Target, a bacterial DUF2442 domain-containing protein: MFTEVVKAEYAGGYRVRLWFNDHVEKTVDLENSLRGKVFEPLKNPELFKRFSVKFNTIEWENGADFAPEYLYALPVAD

Starting antibody Fv, heavy and light chains: VH: EVQLQQSGAELVRPGALVKLSCKASGFSSNKYIFHWVKQRPEQGLEWIGWINRFDGETIYDPRFRGKASITADTSSNTAYLQLSSLTSEDAAVYYCATAPYLHSPELDYWGQGTTLTVSA VL: DIQMTQSPSSLFASLGGKVTITCKASQDIQINLAWFQHKPGKGPRLLIHYAHVLAPGIPSRFSGSGSGRDYSFSISNLEPEDIATYYCLQTGGGLTFGGGTKLEIK

Predicted structure:
Amino acid sequence: MFTEVVKAEYAGGYRVRLWFNDHVEKTVDLENSLRGKVFEPLKNPELFKRFSVKFNTIEWENGADFAPEYLYALPVAD
Amino acid sequence: EVQLQQSGAELVRPGALVKLSCKASGFSSNKYIFHWVKQRPEQGLEWIGWINRFDGETIYDPRFRGKASITADTSSNTAYLQLSSLTSEDAAVYYCATAPYLHSPELDYWGQGTTLTVSA
Amino acid sequence: DIQMTQSPSSLFASLGGKVTITCKASQDIQINLAWFQHKPGKGPRLLIHYAHVLAPGIPSRFSGSGSGRDYSFSISNLEPEDIATYYCLQTGGGLTFGGGTKLEIK
Repeated sequence: MFTEVVKAEYAGGYRVRLWFNDHVEKTVDLENSLRGKVFEPLKNPELFKRFSVKFNTIEWENGADFAPEYLYALPVAD
Repeated sequence: EVQLQQSGAELVRPGALVKLSCKASGFSSNKYIFHWVKQRPEQGLEWIGWINRFDGETIYDPRFRGKASITADTSSNTAYLQLSSLTSEDAAVYYCATAPYLHSPELDYWGQGTTLTVSA
Repeated sequence: DIQMTQSPSSLFASLGGKVTITCKASQDIQINLAWFQHKPGKGPRLLIHYAHVLAPGIPSRFSGSGSGRDYSFSISNLEPEDIATYYCLQTGGGLTFGGGTKLEIK
């Protein structure tokens, strides 16, 4: 089965609420996941919250994206 | 289908330089990363470094700085591993591998490997 | 720089049996751990990523678990095709392979 993000909402800080194609819903904290050149701008909260769901995952305007399986495997944030 | 085709076996002399290639095909986007991995029979697998095909960023394991140089040609979807000042310790099988997301540390797809032999 | 200690370095097992391999990281890698199978003459094959998630097409007799610094990988109902060397890979900070485990089956 291929993991797919079907919906995502900003949940404050660096947290994102995610809905997956298997009906799992969870909030994850991406603060420690923003590593590398393409992710550095997303440490600015105004840019971080400007994501969309494309190609079954979350993506930002600058092309940064995450593997859906990574998002699925992350622990639930408080 | 995603495929990584690596260049053929190399036999080189100590002190020489070699450039290995890895051509990617079957990807639906330009957002992927090429990794290079060294495998010696008794030493296991060692990660050398990566190049981000999307923005050109390279990162190396410290053990390979000064030894390895990773580049890419985006028009041909080909990554290269250049190894300099070759010694017997560089004799190994070299694999390329790729991950299809910019935050994707998994090595989903692997090439067939390129055998490098270093002889006097 | 994250160190990975993989144990054991070699295993002998019977067909139909079960084996378990462990990897310990020098610091918390928060499930950023994958398991690979490597056979001579072929590229490594991804079995498990994110500590416990099976890669596409991998049978459920392969399993992984763990969190923090301590991770394990098991193969149940061993088959002759499982003869290989197995590696963990941490992806939580840089990339570091474990030292490998050679599995032999009688």

The site comprised target S33, R35 to F39, T57, E59, N62 to Y70 and A73 to P75, a mix of helix, strand and loop. Numbering ran sequentially along each chain. Binder residues are marked heavy or light, and "the template" means the best design at the time. Nothing was measured: all structures and outcomes came from a prediction model.

## Trial 1

Heavy Y101I with light Y50Q was predicted to bind far more weakly than the starting template. Heavy Y101 had lain against target T57 and D65 to P68, and light Y50 against target E69, Y70 and A73. Without these two broad rings the variant could not be placed reliably, and the template stayed.

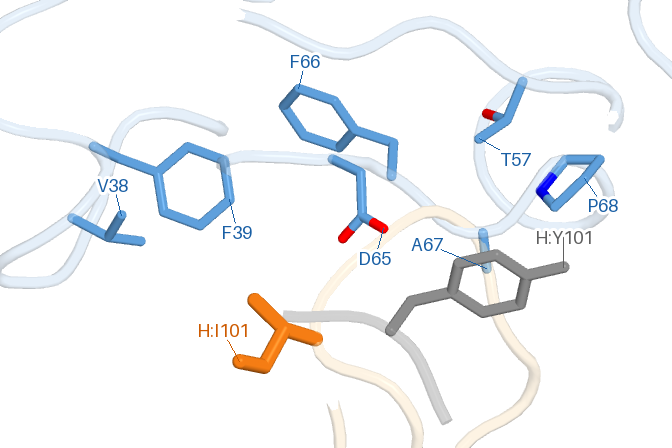
Heavy Y101I laid onto the earlier pose near target T57 and D65 to P68, with the old side chain gray, the new one orange and target residues blue. The close-ups each come from a single predicted structure, whose polar contacts are dashed; some don't hold up in repeat predictions, and the text doesn't count them.

## Trial 2

The heavy D55N form gripped less tightly in the model and was dropped. The aspartate had only grazed target K37 and V38, yet the variant's pose was uncertain. Its charge may have complemented the lysine, though so slight a contact explained little.

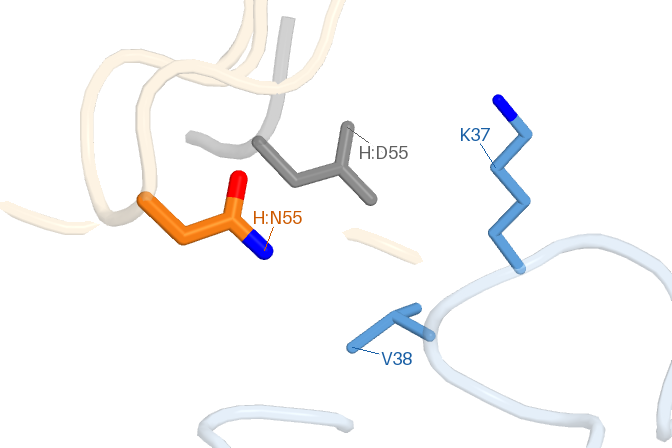
Heavy D55N beside target K37 and V38.

## Trial 3

Heavy H103G with light Y50T appeared to boost predicted binding greatly and became the template. The histidine had hydrogen-bonded to the target S33 backbone and touched S33, F39, F66 and Y70; glycine kept only the backbone bond to target D65. Light T50 retained target Y70 and A73 but lost E69, and light G92 lost its bond to target R35. These losses did not explain the gain, though glycine may have let CDR-H3 settle more easily.

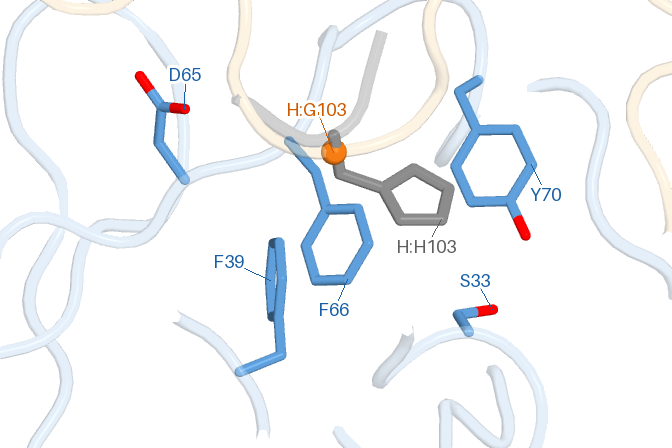
Heavy H103G among target S33, F39, D65, F66 and Y70.

## Trial 4

Heavy P105F with heavy E106S left the modelled hold tighter, and both swaps were carried forward. The proline had made no lasting contact, whereas phenylalanine rested against target R35, a side chain suited to stacking with rings. Serine gave up the glutamate's faint contact with target A67 and Y70, and light G92 regained its backbone bond to R35. Neither swap was tested alone.

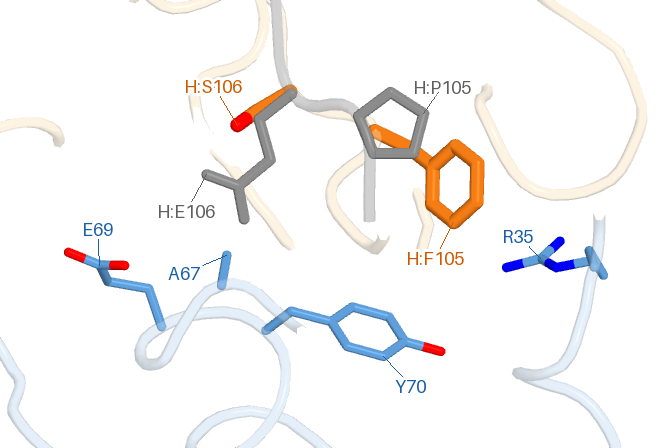
Heavy P105F and E106S near target R35, A67, E69 and Y70.

## Trial 5

For heavy F54L with heavy F105Y, the computed call was strongly unfavorable. Heavy F54, in CDR-H2, had covered target V38, N62 and G63, which leucine did not hold. Tyrosine lost the contact with target R35, perhaps because its hydroxyl fitted poorly. Either loss could have mattered, and the template stood.

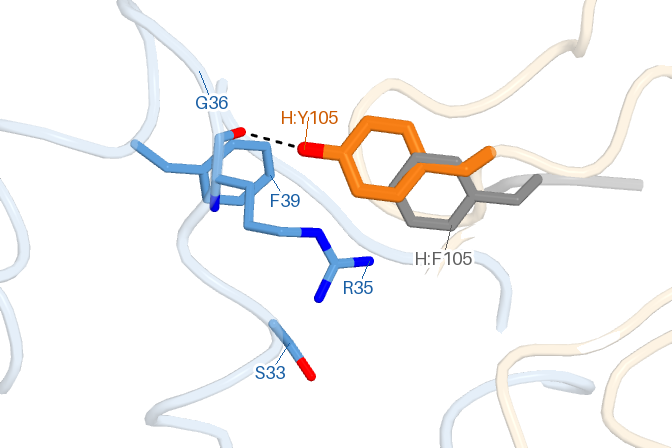
Heavy F105Y near target S33, R35, G36 and F39.

## Trial 6

Heavy Y101L made for a much worse predicted binder, with no dependable pose, and was discarded. This lone swap suggested that a branched aliphatic side chain could not replace the flat ring across target T57 and D65 to P68, in keeping with trial 1.

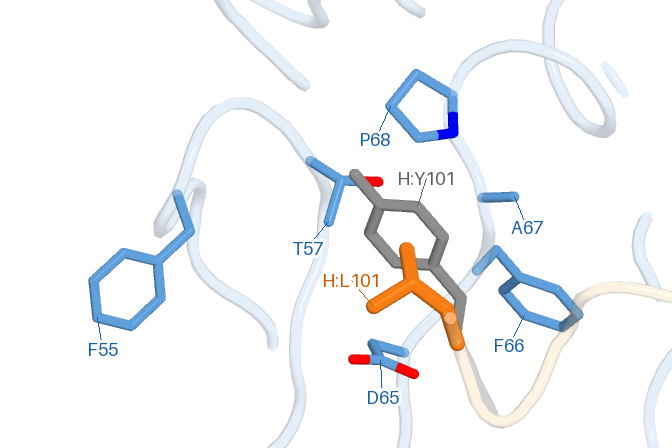
Heavy Y101L near target T57 and D65 to P68.

## Trial 7

The variant with heavy G103N and light P56L was expected to bind far more weakly than the template and was not kept. Heavy G103 had made backbone-to-backbone bonds with target D65 and A67. Asparagine touched F66 and bonded to the A67 backbone but lost D65, so a side chain here may have disturbed the close pairing. Light L56 reached target F2, which the template's proline had not held.

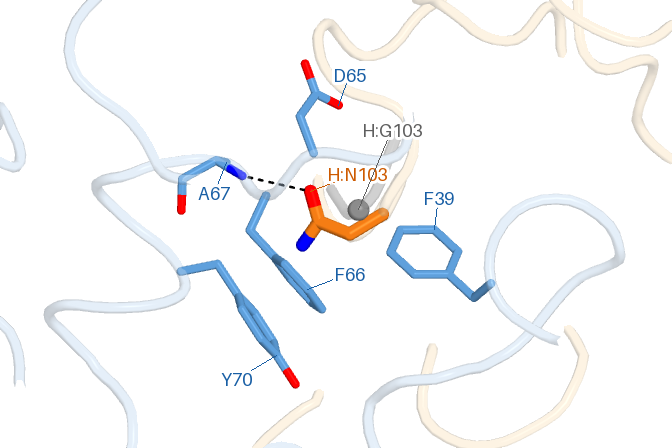
Heavy G103N among target F39, D65, F66, A67 and Y70.

## Trial 8

The heavy K31R form gripped far less tightly in the prediction and was set aside. This CDR-H1 lysine had formed a salt bridge with target E59, bonded to the G63 backbone and lain against G63 and D65. Arginine kept the charge but gave no trustworthy pose, suggesting that its larger, flat tip did not fit.

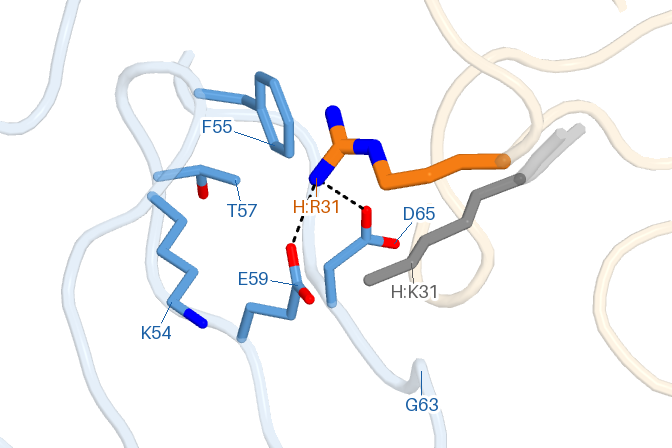
Heavy K31R near target E59, G63 and D65.

## Trial 9

Heavy F54I with light I31V appeared to compromise modelled binding severely, so the template was unchanged. Isoleucine did not maintain the ring's contacts with target V38, N62 and G63. Light I31 had only brushed target A73 and L74, and the shorter valine fell away. The heavy swap removed more contact and was the likelier cause.

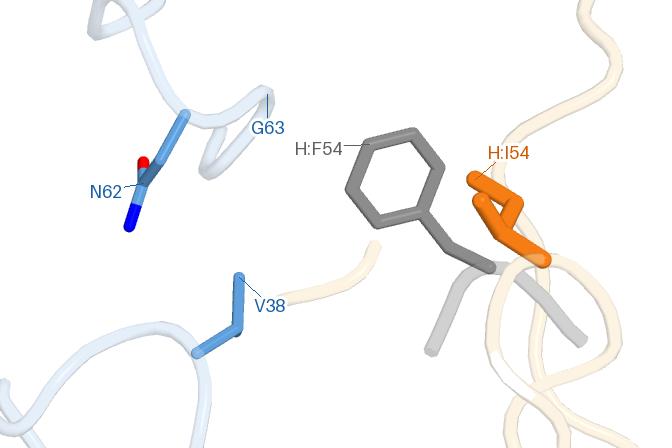
Heavy F54I near target V38, N62 and G63.

## Trial 10

Heavy K31T left the predicted hold far looser and was rejected. The variant could not be positioned with confidence. Short, neutral threonine could not replace the salt bridge to target E59; taken with trial 8, this implied that both lysine's charge and its shape mattered.

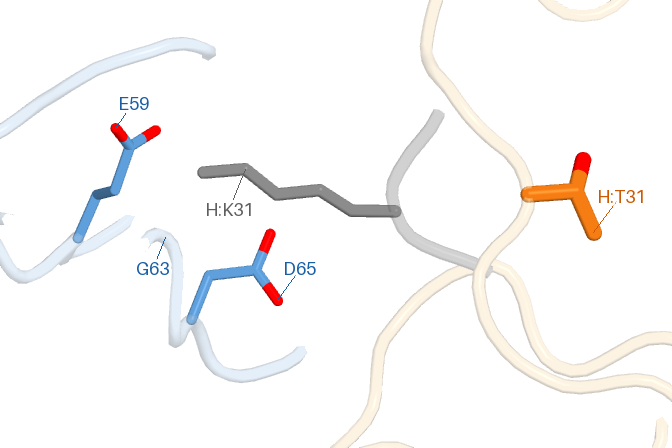
Heavy K31T laid onto the earlier pose near target E59, G63 and D65.

## Trial 11

Heavy F54Q with heavy E57Y drew a strongly unfavorable prediction and went no further. Heavy E57 had lain against target K37 and bonded to its backbone. Replacing both this acid and the ring over target V38 altered two CDR-H2 contacts at once, and no reliable pose remained to tell their effects apart.

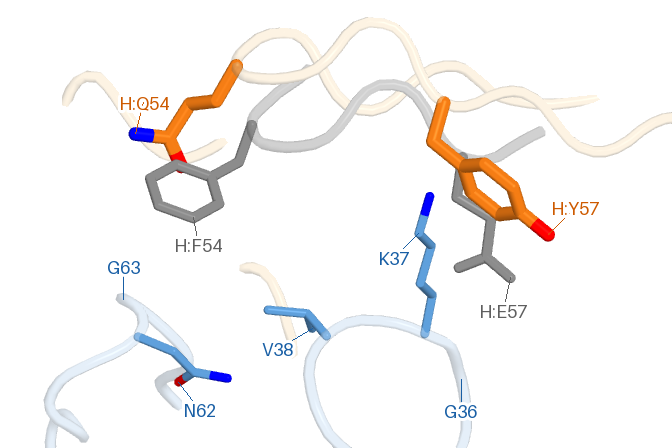
Heavy E57Y and F54Q near target K37, V38, N62 and G63.

## Trial 12

Heavy F54I with light G92D made for a far worse binder in the model and was not adopted. The aspartate kept the backbone bond to target R35 and added a salt bridge to it. However, isoleucine again lost the target V38 patch, heavy F105 lost R35, and heavy G103 lost its bond to target A67. The new charge pair did not appear to compensate.

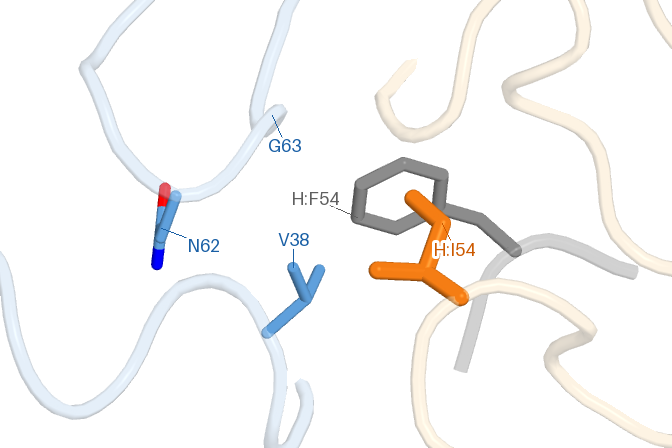
Heavy F54I beside target V38, N62 and G63.

## Trial 13

The variant with heavy N52Y and heavy F54W was predicted to bind far more weakly, and the template held. Tyrosine pressed on target V38, which the asparagine had scarcely reached, but tryptophan made no stable contact and heavy E57 lost its bond to target K37. Two larger rings may have crowded CDR-H2.

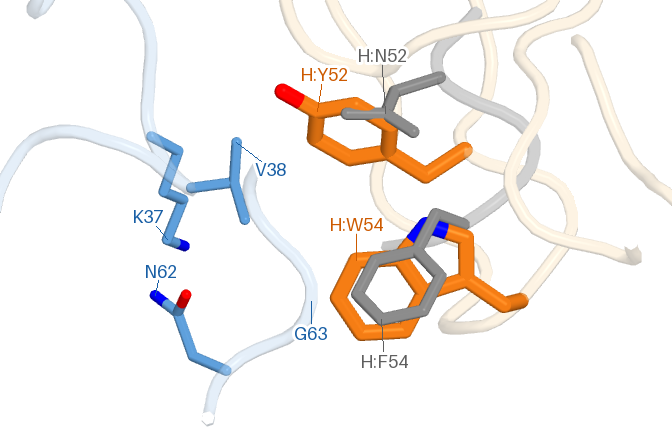
Heavy F54W and N52Y near target K37, V38, N62 and G63.

## Trial 14

The form with heavy F54S and light I31A had a far weaker computed grip and was dropped. Neither small side chain held the target, and the bonds from heavy E57 to target K37 and heavy G103 to target A67 disappeared. New contacts, heavy S29 on target F55 and a salt bridge from heavy K31 to target D65, hinted at a shifted pose.

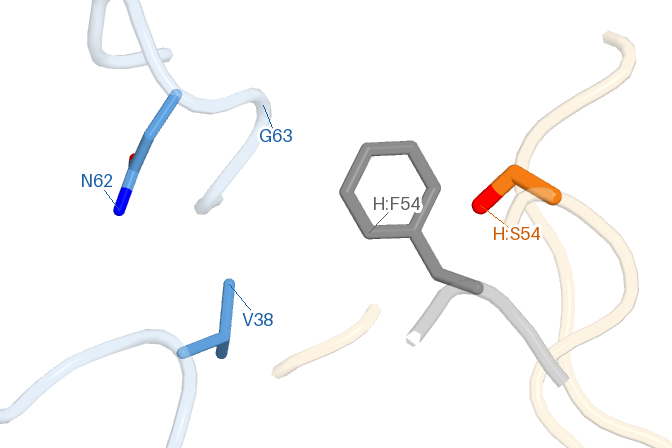
Heavy F54S near target V38, N62 and G63.

## Trial 15

Light T50Y appeared to boost predicted binding greatly and became the template. The restored CDR-L2 tyrosine reached target E69 as well as Y70 and A73, presumably covering the helix better than threonine. Light I31 gained contact with target Y70 and L74, and heavy F105 with target S33, although light H49 no longer lay against E69. In hindsight, heavy H103G probably drove the gain in trial 3.

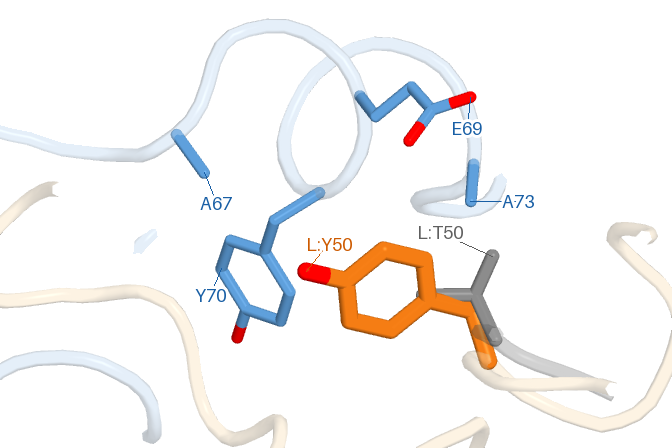
Light T50Y near target A67, E69, Y70 and A73.

## Trial 16

Light I31V with light G92L left the modelled hold about as it was, so the template remained. Valine kept only a trace of the isoleucine's contact with target Y70, A73 and L74, and heavy F105 lost target S33. Leucine kept the backbone bond to target R35 and also leaned on it, while light N32 gained a bond to R35. Gains and losses may have cancelled.

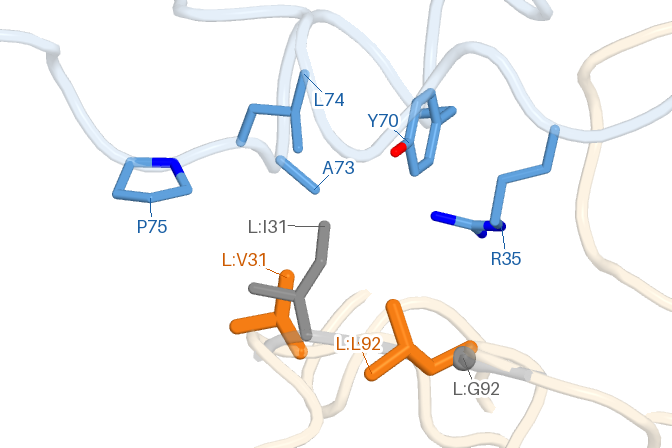
Light I31V and G92L near target R35, Y70, A73 and L74.

## Trial 17

For heavy T58I with light N32L, the computed call was neutral, and neither was kept. Heavy position 58 made no lasting contact either way. Light L32 settled against target Y70, which the asparagine had only skimmed, but light I31 lost target Y70 and L74, and heavy F105 lost target F66. One contact seemed to have been traded for others.

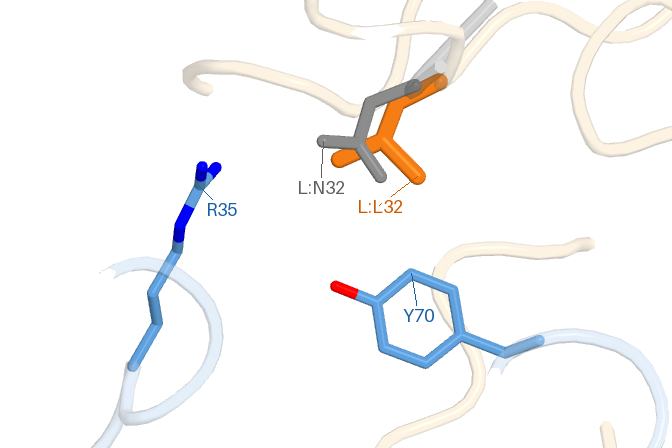
Light N32L near target R35 and Y70.

## What the predictions favored

The best design came from trial 15 and was predicted to bind far better than the start, with a confidently modelled interface. It carried heavy H103G, P105F and E106S, with light Y50 restored.

Final sequence: VH: EVQLQQSGAELVRPGALVKLSCKASGFSSNKYIFHWVKQRPEQGLEWIGWINRFDGETIYDPRFRGKASITADTSSNTAYLQLSSLTSEDAAVYYCATAPYLGSFSLDYWGQGTTLTVSA VL: DIQMTQSPSSLFASLGGKVTITCKASQDIQINLAWFQHKPGKGPRLLIHYAHVLAPGIPSRFSGSGSGRDYSFSISNLEPEDIATYYCLQTGGGLTFGGGTKLEIK

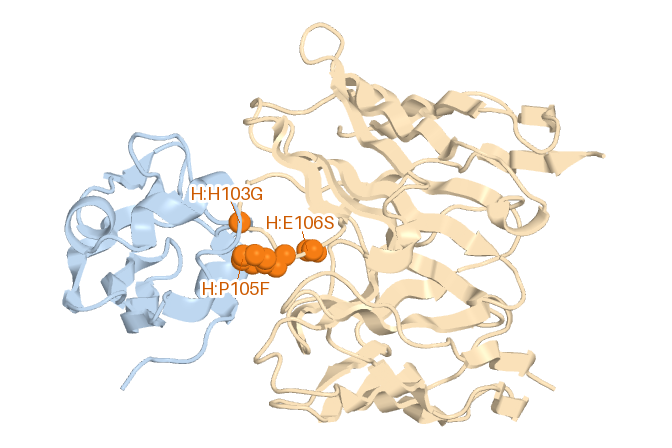
The final complex, with the target pale blue, the binder pale orange and side chains differing from the start as orange spheres.

The clearest predicted preferences, each backed by a lone swap, were lysine at heavy 31 for target E59 and G63, tyrosine at heavy 101 across target T57 and D65 to P68, and tyrosine at light 50 on target E69, Y70 and A73. Aspartate was also favored over asparagine at heavy 55.

Paired swaps pointed to glycine at heavy 103, bonding with the target D65 and A67 backbone, and phenylalanine at heavy 105, against target S33, R35, F66 and Y70. Phenylalanine was also favored at heavy 54, over target V38, N62 and G63: every replacement fared far worse, although none was tried alone. Heavy E57 on target K37 and heavy L102 on target V38 and F39 supported this core.

The predictions argued against replacing the interface rings with aliphatic or polar side chains, and against assuming that a similar residue, such as arginine for lysine, would serve. Paired changes involving light 31, 32 and 92 or heavy 58 were tolerated when the core was kept, but brought no predicted gain.